# Fitting an antibody to an S1 domain

The target is the S1 motif domain of polyribonucleotide nucleotidyltransferase from Aquifex aeolicus: GAVYKGTITRVEPYGVFVELWPGKIGLLHVSKMAEPVRSATEKYKVGEEIIVKVLDLDELGRPRFTTIGIE

The starting binder is an antibody Fv: VH: EVQLVESGGGLVQPGGSLRLSCAASGFTLSKTFMNWVRQAPGKGLEWVGEILAYKPNITTHYAESVKGRFTISRDDSKNSLYLQMNSLKTEDTAVYYCARVDLSFYVDDSGKDYSDPWGQGTTVTVSS VL: DIVMTQTPLSLSVTPGQPASISCKSSQSLVDGYGVIYLNWVLQKPGQSPQRLIYELSKRLSGVPDRFSGSGSGTDFTLKISRVEAEDVGVYYCMQDLELNTFGQGTKLEIK

This is the structural model for those sequences.
Amino acid sequence: GAVYKGTITRVEPYGVFVELWPGKIGLLHVSKMAEPVRSATEKYKVGEEIIVKVLDLDELGRPRFTTIGIE
Amino acid sequence: EVQLVESGGGLVQPGGSLRLSCAASGFTLSKTFMNWVRQAPGKGLEWVGEILAYKPNITTHYAESVKGRFTISRDDSKNSLYLQMNSLKTEDTAVYYCARVDLSFYVDDSGKDYSDPWGQGTTVTVSS
Amino acid sequence: DIVMTQTPLSLSVTPGQPASISCKSSQSLVDGYGVIYLNWVLQKPGQSPQRLIYELSKRLSGVPDRFSGSGSGTDFTLKISRVEAEDVGVYYCMQDLELNTFGQGTKLEIK
């Protein structure tokens, strides 16, 4: 449930990978975006800063994010 | 509670035009992914088109069967969605639903109740 | 476009018995992260459609747990463990990976 400011390191049609600090990278999937899009490439670019909330961790301990319910 | 109400259906001749309206209450329409879906008499559901909530670039997509003839728009000040139908054909005869059937649907995993609203539909008949 | 094919198109079931509806897509509905864009929609007689299941197997709020979805990248199944009278209607699979398409529908009736 924690909220972080991160940097987008990779953009795919299904979502963006957001780095909170070096080595800590998680996914913001299109289904978890406050403003829905068909493809994340329509909205985001590598290098952008983004505020995300941690939903949970995947099987490898990587965070999964949402922008829903943030400001 | 969350509601969608369609209106504007009626009888129209082939080649004619009709504008459907969908009034939303209980949520902000411009922040959601909205759709039009239709159902011809005795037939199944057919997706008509969508409008993305994404600003500043409002994006619409359409089924091939209606592309070039139908236009989806919204008026954020009225929290309303519209379907402008031009060059109507007899095969456009259907009940038309507006829906927040978010096709990249988001469901809040925190356990909050999340409805997937559909309107009750408005009937369009295209007949000589 | 992704074509969705349902079988059977009609199903008649004795109350209390299970029901199973199959859906096949013309291409994989799995994205690069592993999310499966398969939905099930029910239209009860005289009512507007309502979504039952999203992302293959997740039930919307208020949908009884006797409804379950399963499948793989192109082959999907909706199961009702014990059919009740209120379950009658037409069931549609729907993909939302690339635009949207519905299957033909499966009419569920009570014997």

Numbering runs sequentially along each chain. The site consists mostly of target loops. The light chain's CDR-L1 covers target Tyr14 and His29, while the heavy-chain loops follow the target from Ser31 past Pro36 to Lys43. Both chains meet at target Arg38, which forms a salt bridge with heavy-chain Glu50 and hydrogen bonds with light-chain Asp96, Leu99 and Asn100.

All structures and binding effects here are computed, and none has been tested by experiment.

## The rim and the partners of target Arg38

Problem: What does heavy-chain Asp109→Trp, in CDR-H3, do to the starting design?

Solution: It is predicted to destabilize the complex and is dropped. The aspartate has no steady target contact and the mutant cannot be placed reliably, so contacts do not explain the loss.

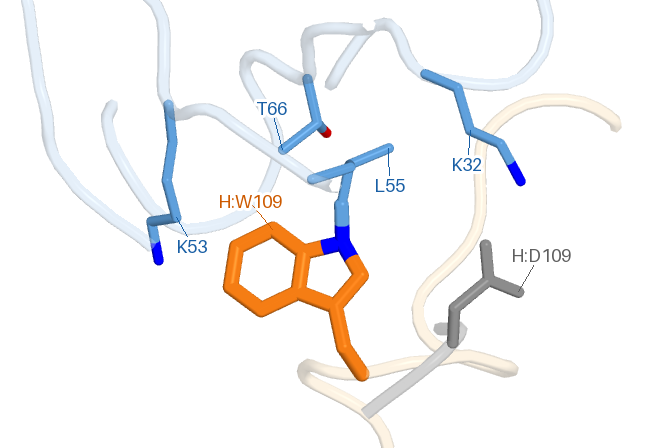
Heavy-chain Asp109→Trp is shown with target Lys32, Lys53, Leu55 and Thr66, with the old side chain gray, the new one orange and target residues blue. In every panel, a dashed line is a polar contact in that particular model; a bond that most other predictions lack is treated as absent in the text.

Problem: How do heavy-chain Glu50→Tyr in CDR-H2 and light-chain Asp96→Arg in CDR-L3 fare together?

Solution: The pair is predicted to destabilize the complex, so the starting design stays. Both original residues engage target Arg38. The mutant's geometry is uncertain, but removing two negative charges and adding a positive one probably makes a poorer home for that arginine.

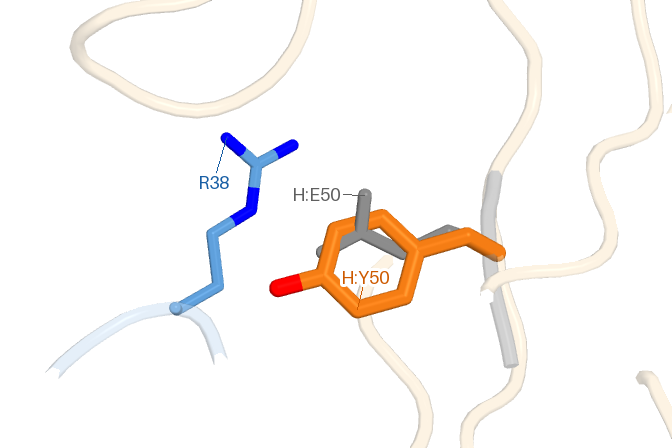
Heavy-chain Glu50→Tyr is overlaid on the earlier pose beside target Arg38.

## The heavy chain around target Pro36

Problem: What follows from heavy-chain Thr32→Ser in CDR-H1 with heavy-chain Tyr106→Arg in CDR-H3?

Solution: This mutant is predicted to stabilize the complex and becomes the best design so far. Heavy-chain Tyr106 lies against target Ser31, Lys32 and Ile68, whereas arginine hydrogen-bonds to the backbone of target Ala34. A long donor side chain plausibly suits a loop's exposed carbonyls. Heavy-chain Tyr54 also gains contact with target Glu42. Neither residue at heavy-chain position 32 touches the target steadily, but the two replacements' effects cannot be separated.

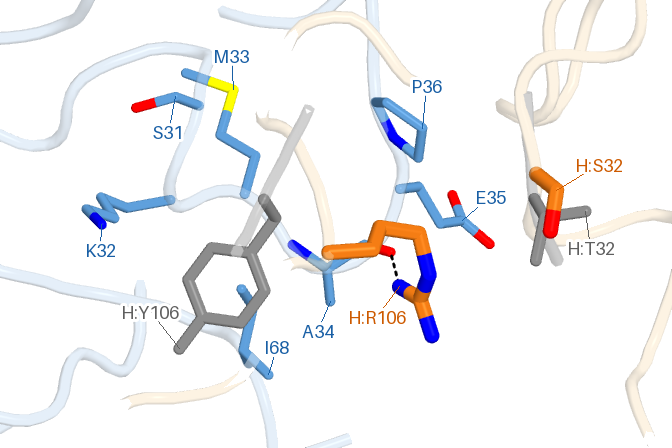
Heavy-chain Tyr106→Arg and Thr32→Ser appear with target Ser31 through Pro36 and Ile68.

Problem: Does heavy-chain Phe33→Ser in CDR-H1, combined with heavy-chain Leu52→Phe in CDR-H2, make a difference?

Solution: Predicted stability is essentially unchanged, and neither replacement is kept. The serine retains the old ring's contact with target Pro36 but loses Arg38. The new phenylalanine rests on target Pro36, Val37 and Arg38, where leucine only grazes Arg38 and Glu42. One ring may be making up for the other.

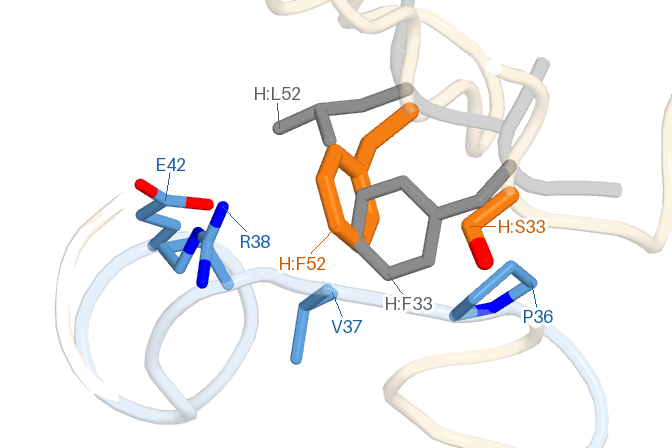
Heavy-chain Leu52→Phe and Phe33→Ser are drawn with target Pro36, Val37, Arg38 and Glu42.

## The light-chain loops and their heavy-chain neighbors

Problem: What happens with light-chain Gly32→Ser in CDR-L1?

Solution: It is predicted to destabilize the complex sharply, so glycine stays. Glycine only brushes target Tyr14, and the mutant has no dependable docking arrangement. The loop may need a backbone shape, or a tight clearance, that favors glycine.

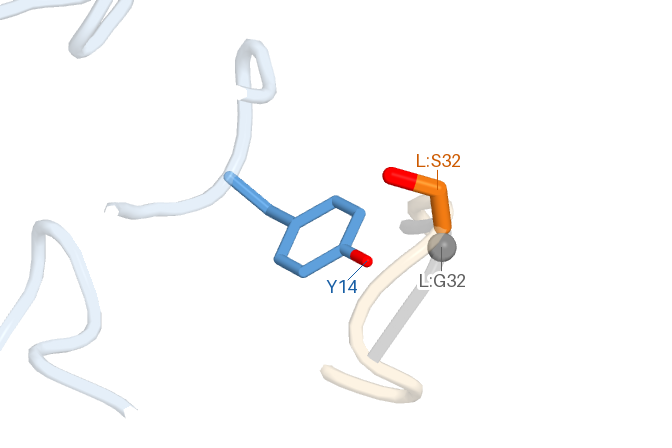
Light-chain Gly32→Ser is superimposed on the earlier pose near target Tyr14.

Problem: What about light-chain Gly32→Leu together with heavy-chain Leu52→Ala?

Solution: A large destabilization is predicted, and both are discarded. The original residues touch the target only lightly, glycine at Tyr14 and leucine at Arg38 and Glu42, and the new contacts are uncertain. The result fits a need for glycine, although the alanine may contribute.

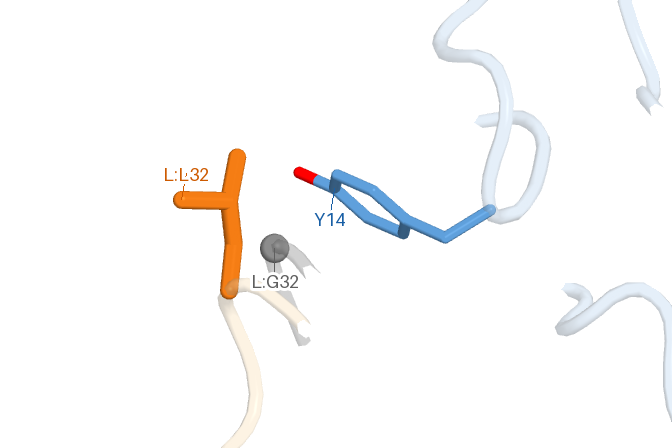
Light-chain Gly32→Leu is laid onto the earlier pose with target Tyr14.

Problem: How does CDR-L3 respond to light-chain Glu98→Phe?

Solution: The replacement is predicted to destabilize the complex greatly and is rejected. Glutamate hardly contacts target Arg38, and the mutant cannot be positioned with confidence. Its negative charge may help attract the arginine even without a direct salt bridge.

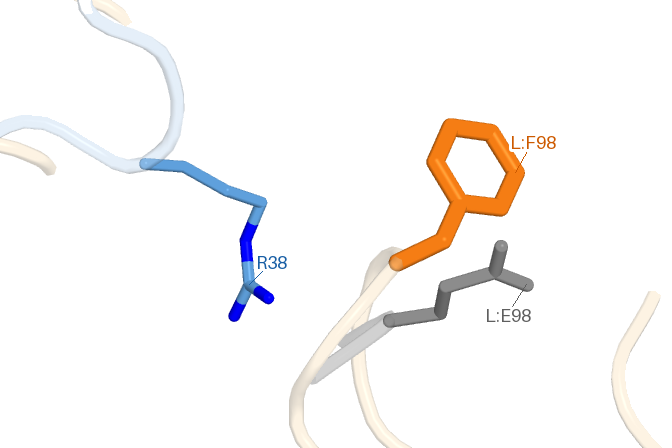
Light-chain Glu98→Phe is shown with target Arg38.

Problem: What comes of heavy-chain Ser104→Asp in CDR-H3 with light-chain Tyr33→Phe in CDR-L1?

Solution: Together they are predicted to destabilize the complex severely, so neither is retained. The serine skims target Ser31, and the tyrosine covers target Tyr14, Leu27 and His29. Without a trustworthy mutant structure or separate replacements, the cause could be the added charge, the missing tyrosine hydroxyl or both.

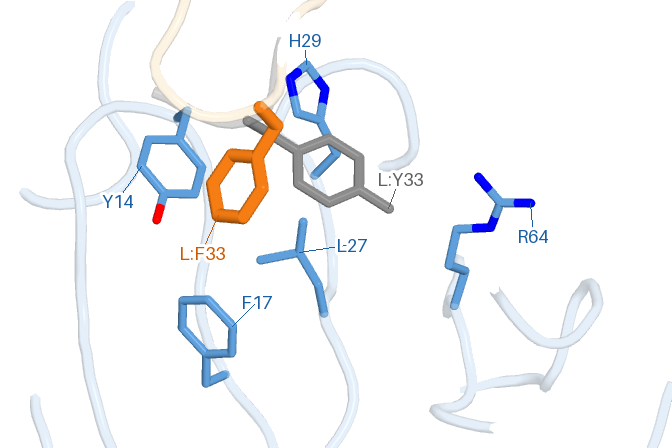
Light-chain Tyr33→Phe is overlaid on the earlier pose among target Tyr14, Phe17, Leu27, His29 and Arg64.

Problem: What if those positions instead receive heavy-chain Ser104→Gly and light-chain Tyr33→Ala?

Solution: The mutant is predicted to stabilize the complex, and both replacements carry forward. Glycine skims target Ser31 as serine does, while alanine keeps target Tyr14 and gives up Leu27 and His29. Lost contacts do not explain a gain, but smaller residues may let the loops settle more comfortably.

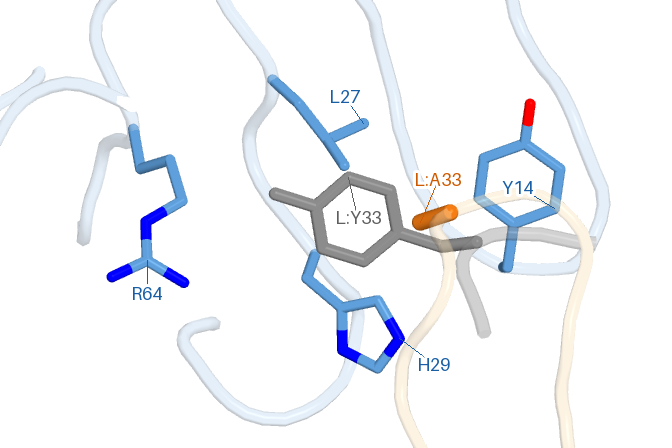
Light-chain Tyr33→Ala appears with target Tyr14, Leu27, His29 and Arg64.

## Around CDR-H1 and CDR-H3

Problem: What is the effect of heavy-chain Lys31→Gly in CDR-H1 plus heavy-chain Tyr114→Pro in CDR-H3?

Solution: They are predicted to destabilize the complex strongly and are set aside. The lysine grazes target Ala34 and Pro36, the tyrosine has no lasting target contact, and the mutant's placement is unresolved. Glycine loosens a backbone and proline restricts it, so either might disturb loop shape.

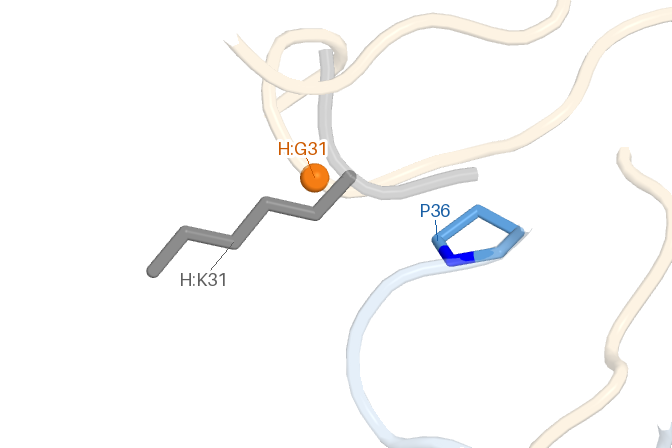
Heavy-chain Lys31→Gly is superimposed on the earlier pose near target Pro36.

Problem: How does heavy-chain Lys31→Asn fare with light-chain Leu99→Tyr in CDR-L3?

Solution: The predicted destabilization is large, and the best design so far stands. The lysine is peripheral, but the leucine makes a backbone hydrogen bond with target Arg38. A bulky ring might disturb that region, though no reliable mutant structure shows which replacement matters.

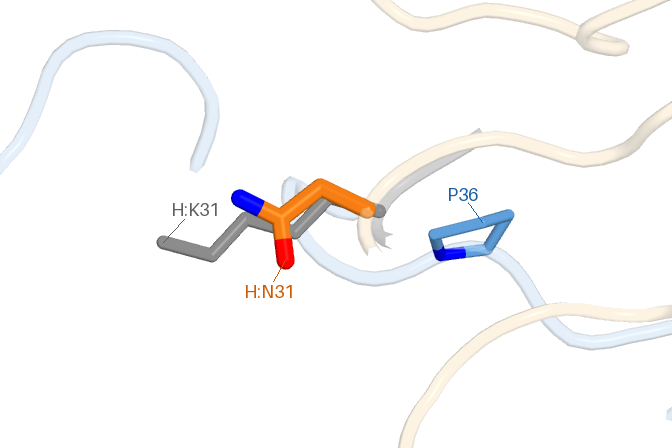
Heavy-chain Lys31→Asn is laid onto the earlier pose beside target Pro36.

Problem: What does heavy-chain Arg106→Ile do alone?

Solution: It is predicted to destabilize the complex greatly, so arginine remains. In the best design so far, arginine hydrogen-bonds to the backbone of target Met33 and lies against target Pro36 and Ile68. Isoleucine makes no steady contact, probably because its shorter side chain lacks both reach and a hydrogen-bond donor.

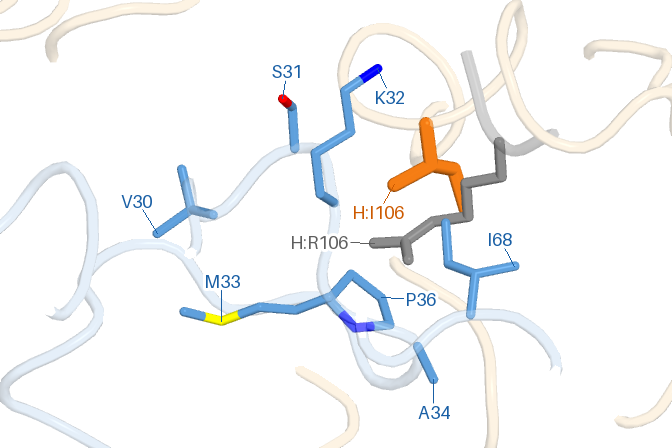
Heavy-chain Arg106→Ile is drawn with target Val30 through Ala34, Pro36 and Ile68.

Problem: What results from heavy-chain Ser32→Gly with heavy-chain Arg106→His?

Solution: This pair is predicted to stabilize the complex, giving a new best design so far. Glycine, like serine, just brushes target Pro36. Histidine bonds to the target backbone at Ser31 instead of Met33 and leans on target Lys32 and Ile68. A polar link to the loop survives, but this comparison alone cannot assign the gain.

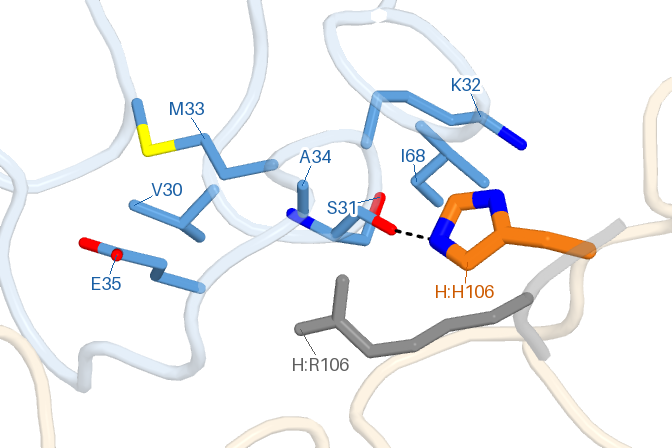
Heavy-chain Arg106→His is shown with target Val30 through Glu35 and Ile68.

Problem: With heavy-chain Gly32 in place, what does heavy-chain His106→Arg do?

Solution: It is predicted to stabilize the complex further and is kept. The hydrogen bond returns from target Ser31 to the Met33 backbone, contact with target Ile68 persists, and heavy-chain Lys55 gains a backbone hydrogen bond with target Glu35. Since arginine outperforms histidine here, the previous gain likely comes from glycine, perhaps through loop shape.

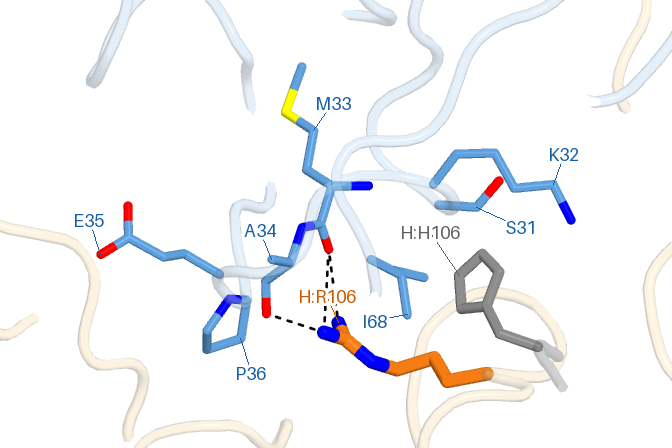
Heavy-chain His106→Arg appears with target Ser31 through Pro36 and Ile68.

## Across CDR-L1, CDR-H2 and CDR-L3

Problem: How do light-chain Ala33→Tyr and Val35→Tyr, both in CDR-L1, affect the complex?

Solution: They are predicted to destabilize it sharply and are dropped. Beyond the existing contacts with target Tyr14 and His29, the first tyrosine reaches target Leu27 and His29, and the second reaches target Ser31. Elsewhere, hydrogen bonds vanish between heavy-chain Tyr54 and target Glu42, heavy-chain Lys55 and target Glu35, and light-chain Asn100 and target Arg38. Local bulk may shift the whole interface.

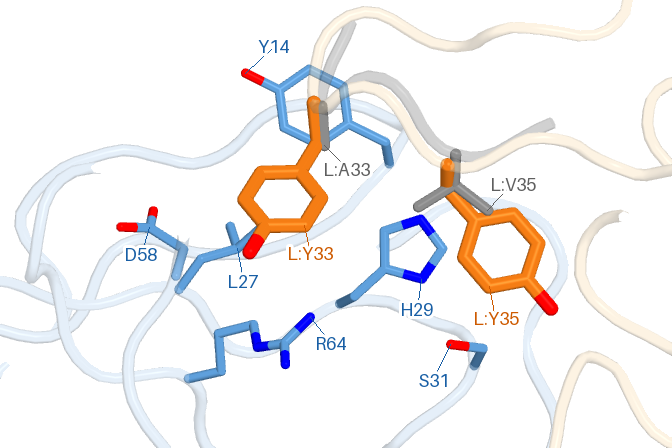
Light-chain Ala33→Tyr and Val35→Tyr are drawn with target Tyr14, Leu27, His29, Ser31, Asp58 and Arg64.

Problem: What follows from heavy-chain Lys55→Tyr in CDR-H2?

Solution: Tyrosine is predicted to destabilize the complex, so lysine stays. Lysine makes backbone hydrogen bonds with target Glu35 and Lys43, while tyrosine scarcely reaches Glu35. A rigid ring probably cannot reproduce the flexible lysine's geometry.

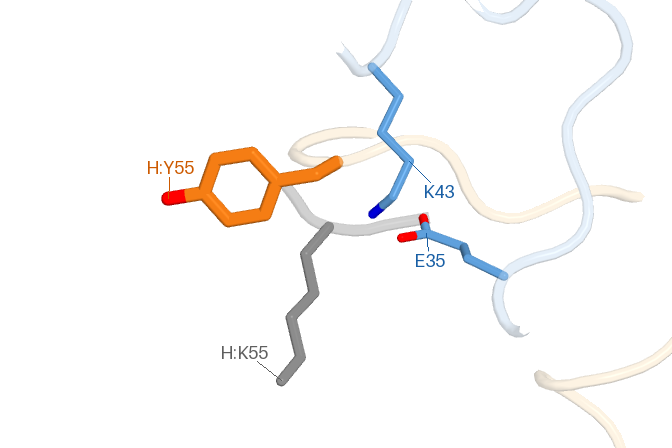
Heavy-chain Lys55→Tyr is shown with target Glu35 and Lys43.

Problem: What happens when light-chain Ala33→Leu accompanies light-chain Leu99→Tyr?

Solution: The mutant is predicted to destabilize the complex strongly and is not adopted. The new leucine adds target Leu27 to alanine's contact with Tyr14. The tyrosine preserves the backbone bond with target Arg38, but light-chain Asn100 loses its own bond to that arginine. Either replacement could be responsible.

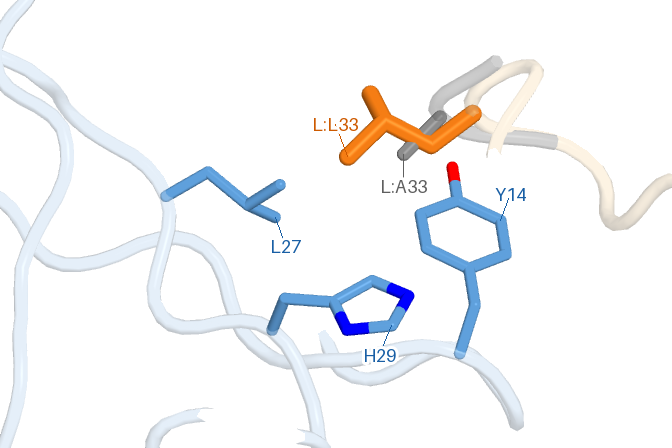
Light-chain Ala33→Leu appears with target Tyr14, Leu27 and His29.

Problem: How does light-chain Ala33→Tyr fare alongside light-chain Asp96→Ser?

Solution: A large destabilization is predicted, and neither is kept. Tyrosine extends from target Tyr14 to Leu27 and His29, and serine retains the backbone bond with target Arg38. Heavy-chain Asp109 gains a salt bridge with target Lys53, yet light-chain Asn100 again lets go of Arg38. That loss, with less negative charge nearby, may outweigh the additions.

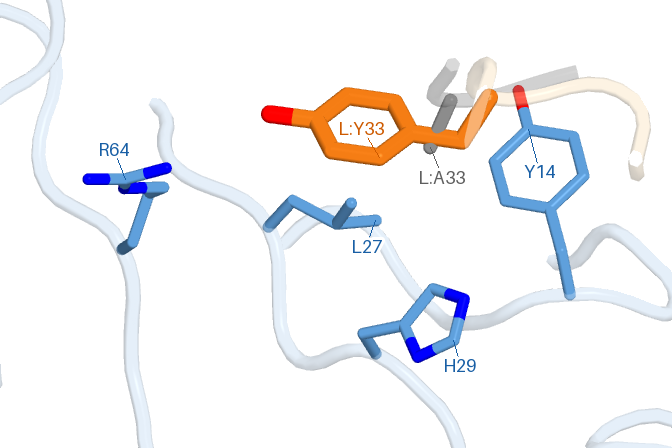
Light-chain Ala33→Tyr is drawn with target Tyr14, Leu27, His29 and Arg64.

## The whole interface

The best design overall is: VH: EVQLVESGGGLVQPGGSLRLSCAASGFTLSKGFMNWVRQAPGKGLEWVGEILAYKPNITTHYAESVKGRFTISRDDSKNSLYLQMNSLKTEDTAVYYCARVDLGFRVDDSGKDYSDPWGQGTTVTVSS VL: DIVMTQTPLSLSVTPGQPASISCKSSQSLVDGAGVIYLNWVLQKPGQSPQRLIYELSKRLSGVPDRFSGSGSGTDFTLKISRVEAEDVGVYYCMQDLELNTFGQGTKLEIK

It carries heavy-chain Thr32→Gly, Ser104→Gly and Tyr106→Arg, plus light-chain Tyr33→Ala. Together these are predicted to stabilize the complex greatly relative to the start, and the interface is modeled with confidence.

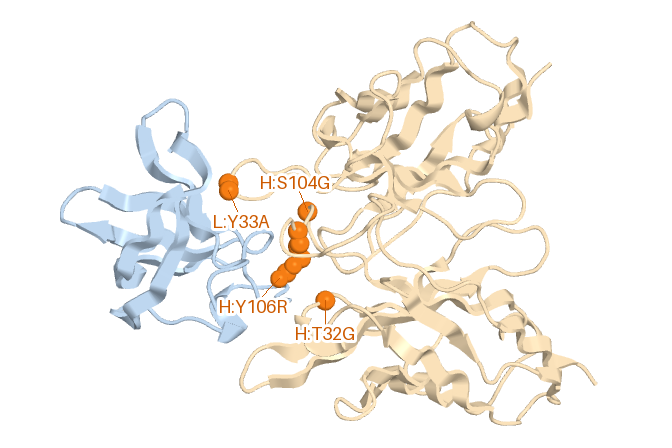
The final complex has the target in pale blue and the binder in pale orange, with side chains that differ from the start as orange spheres.

The predictions favor an acidic, hydrogen-bonding setting for target Arg38, built from heavy-chain Glu50 and light-chain Asp96, Leu99 and Asn100, with light-chain Glu98 nearby. They also favor a donor at heavy-chain position 106 that reaches the target backbone, with arginine the best of those tried.

In the final model, heavy-chain Phe33 and Leu52 supply nonpolar packing at target Pro36, while heavy-chain Tyr54 and Lys55 provide hydrogen bonds around target Glu35, Glu42 and Lys43. Polar light-chain Asp31 and Tyr37 hold target His29.

Small residues are favored beside these anchors: glycine at position 32 of both chains and, as a pair, heavy-chain Gly104 and light-chain Ala33. The predictions argue against removing negative charge near target Arg38, placing isoleucine at heavy-chain position 106, or putting aromatic rings at heavy-chain position 55 or light-chain position 98. They also disfavor the combinations that add bulk at light-chain position 33, where extra local packing comes with lost hydrogen bonds elsewhere.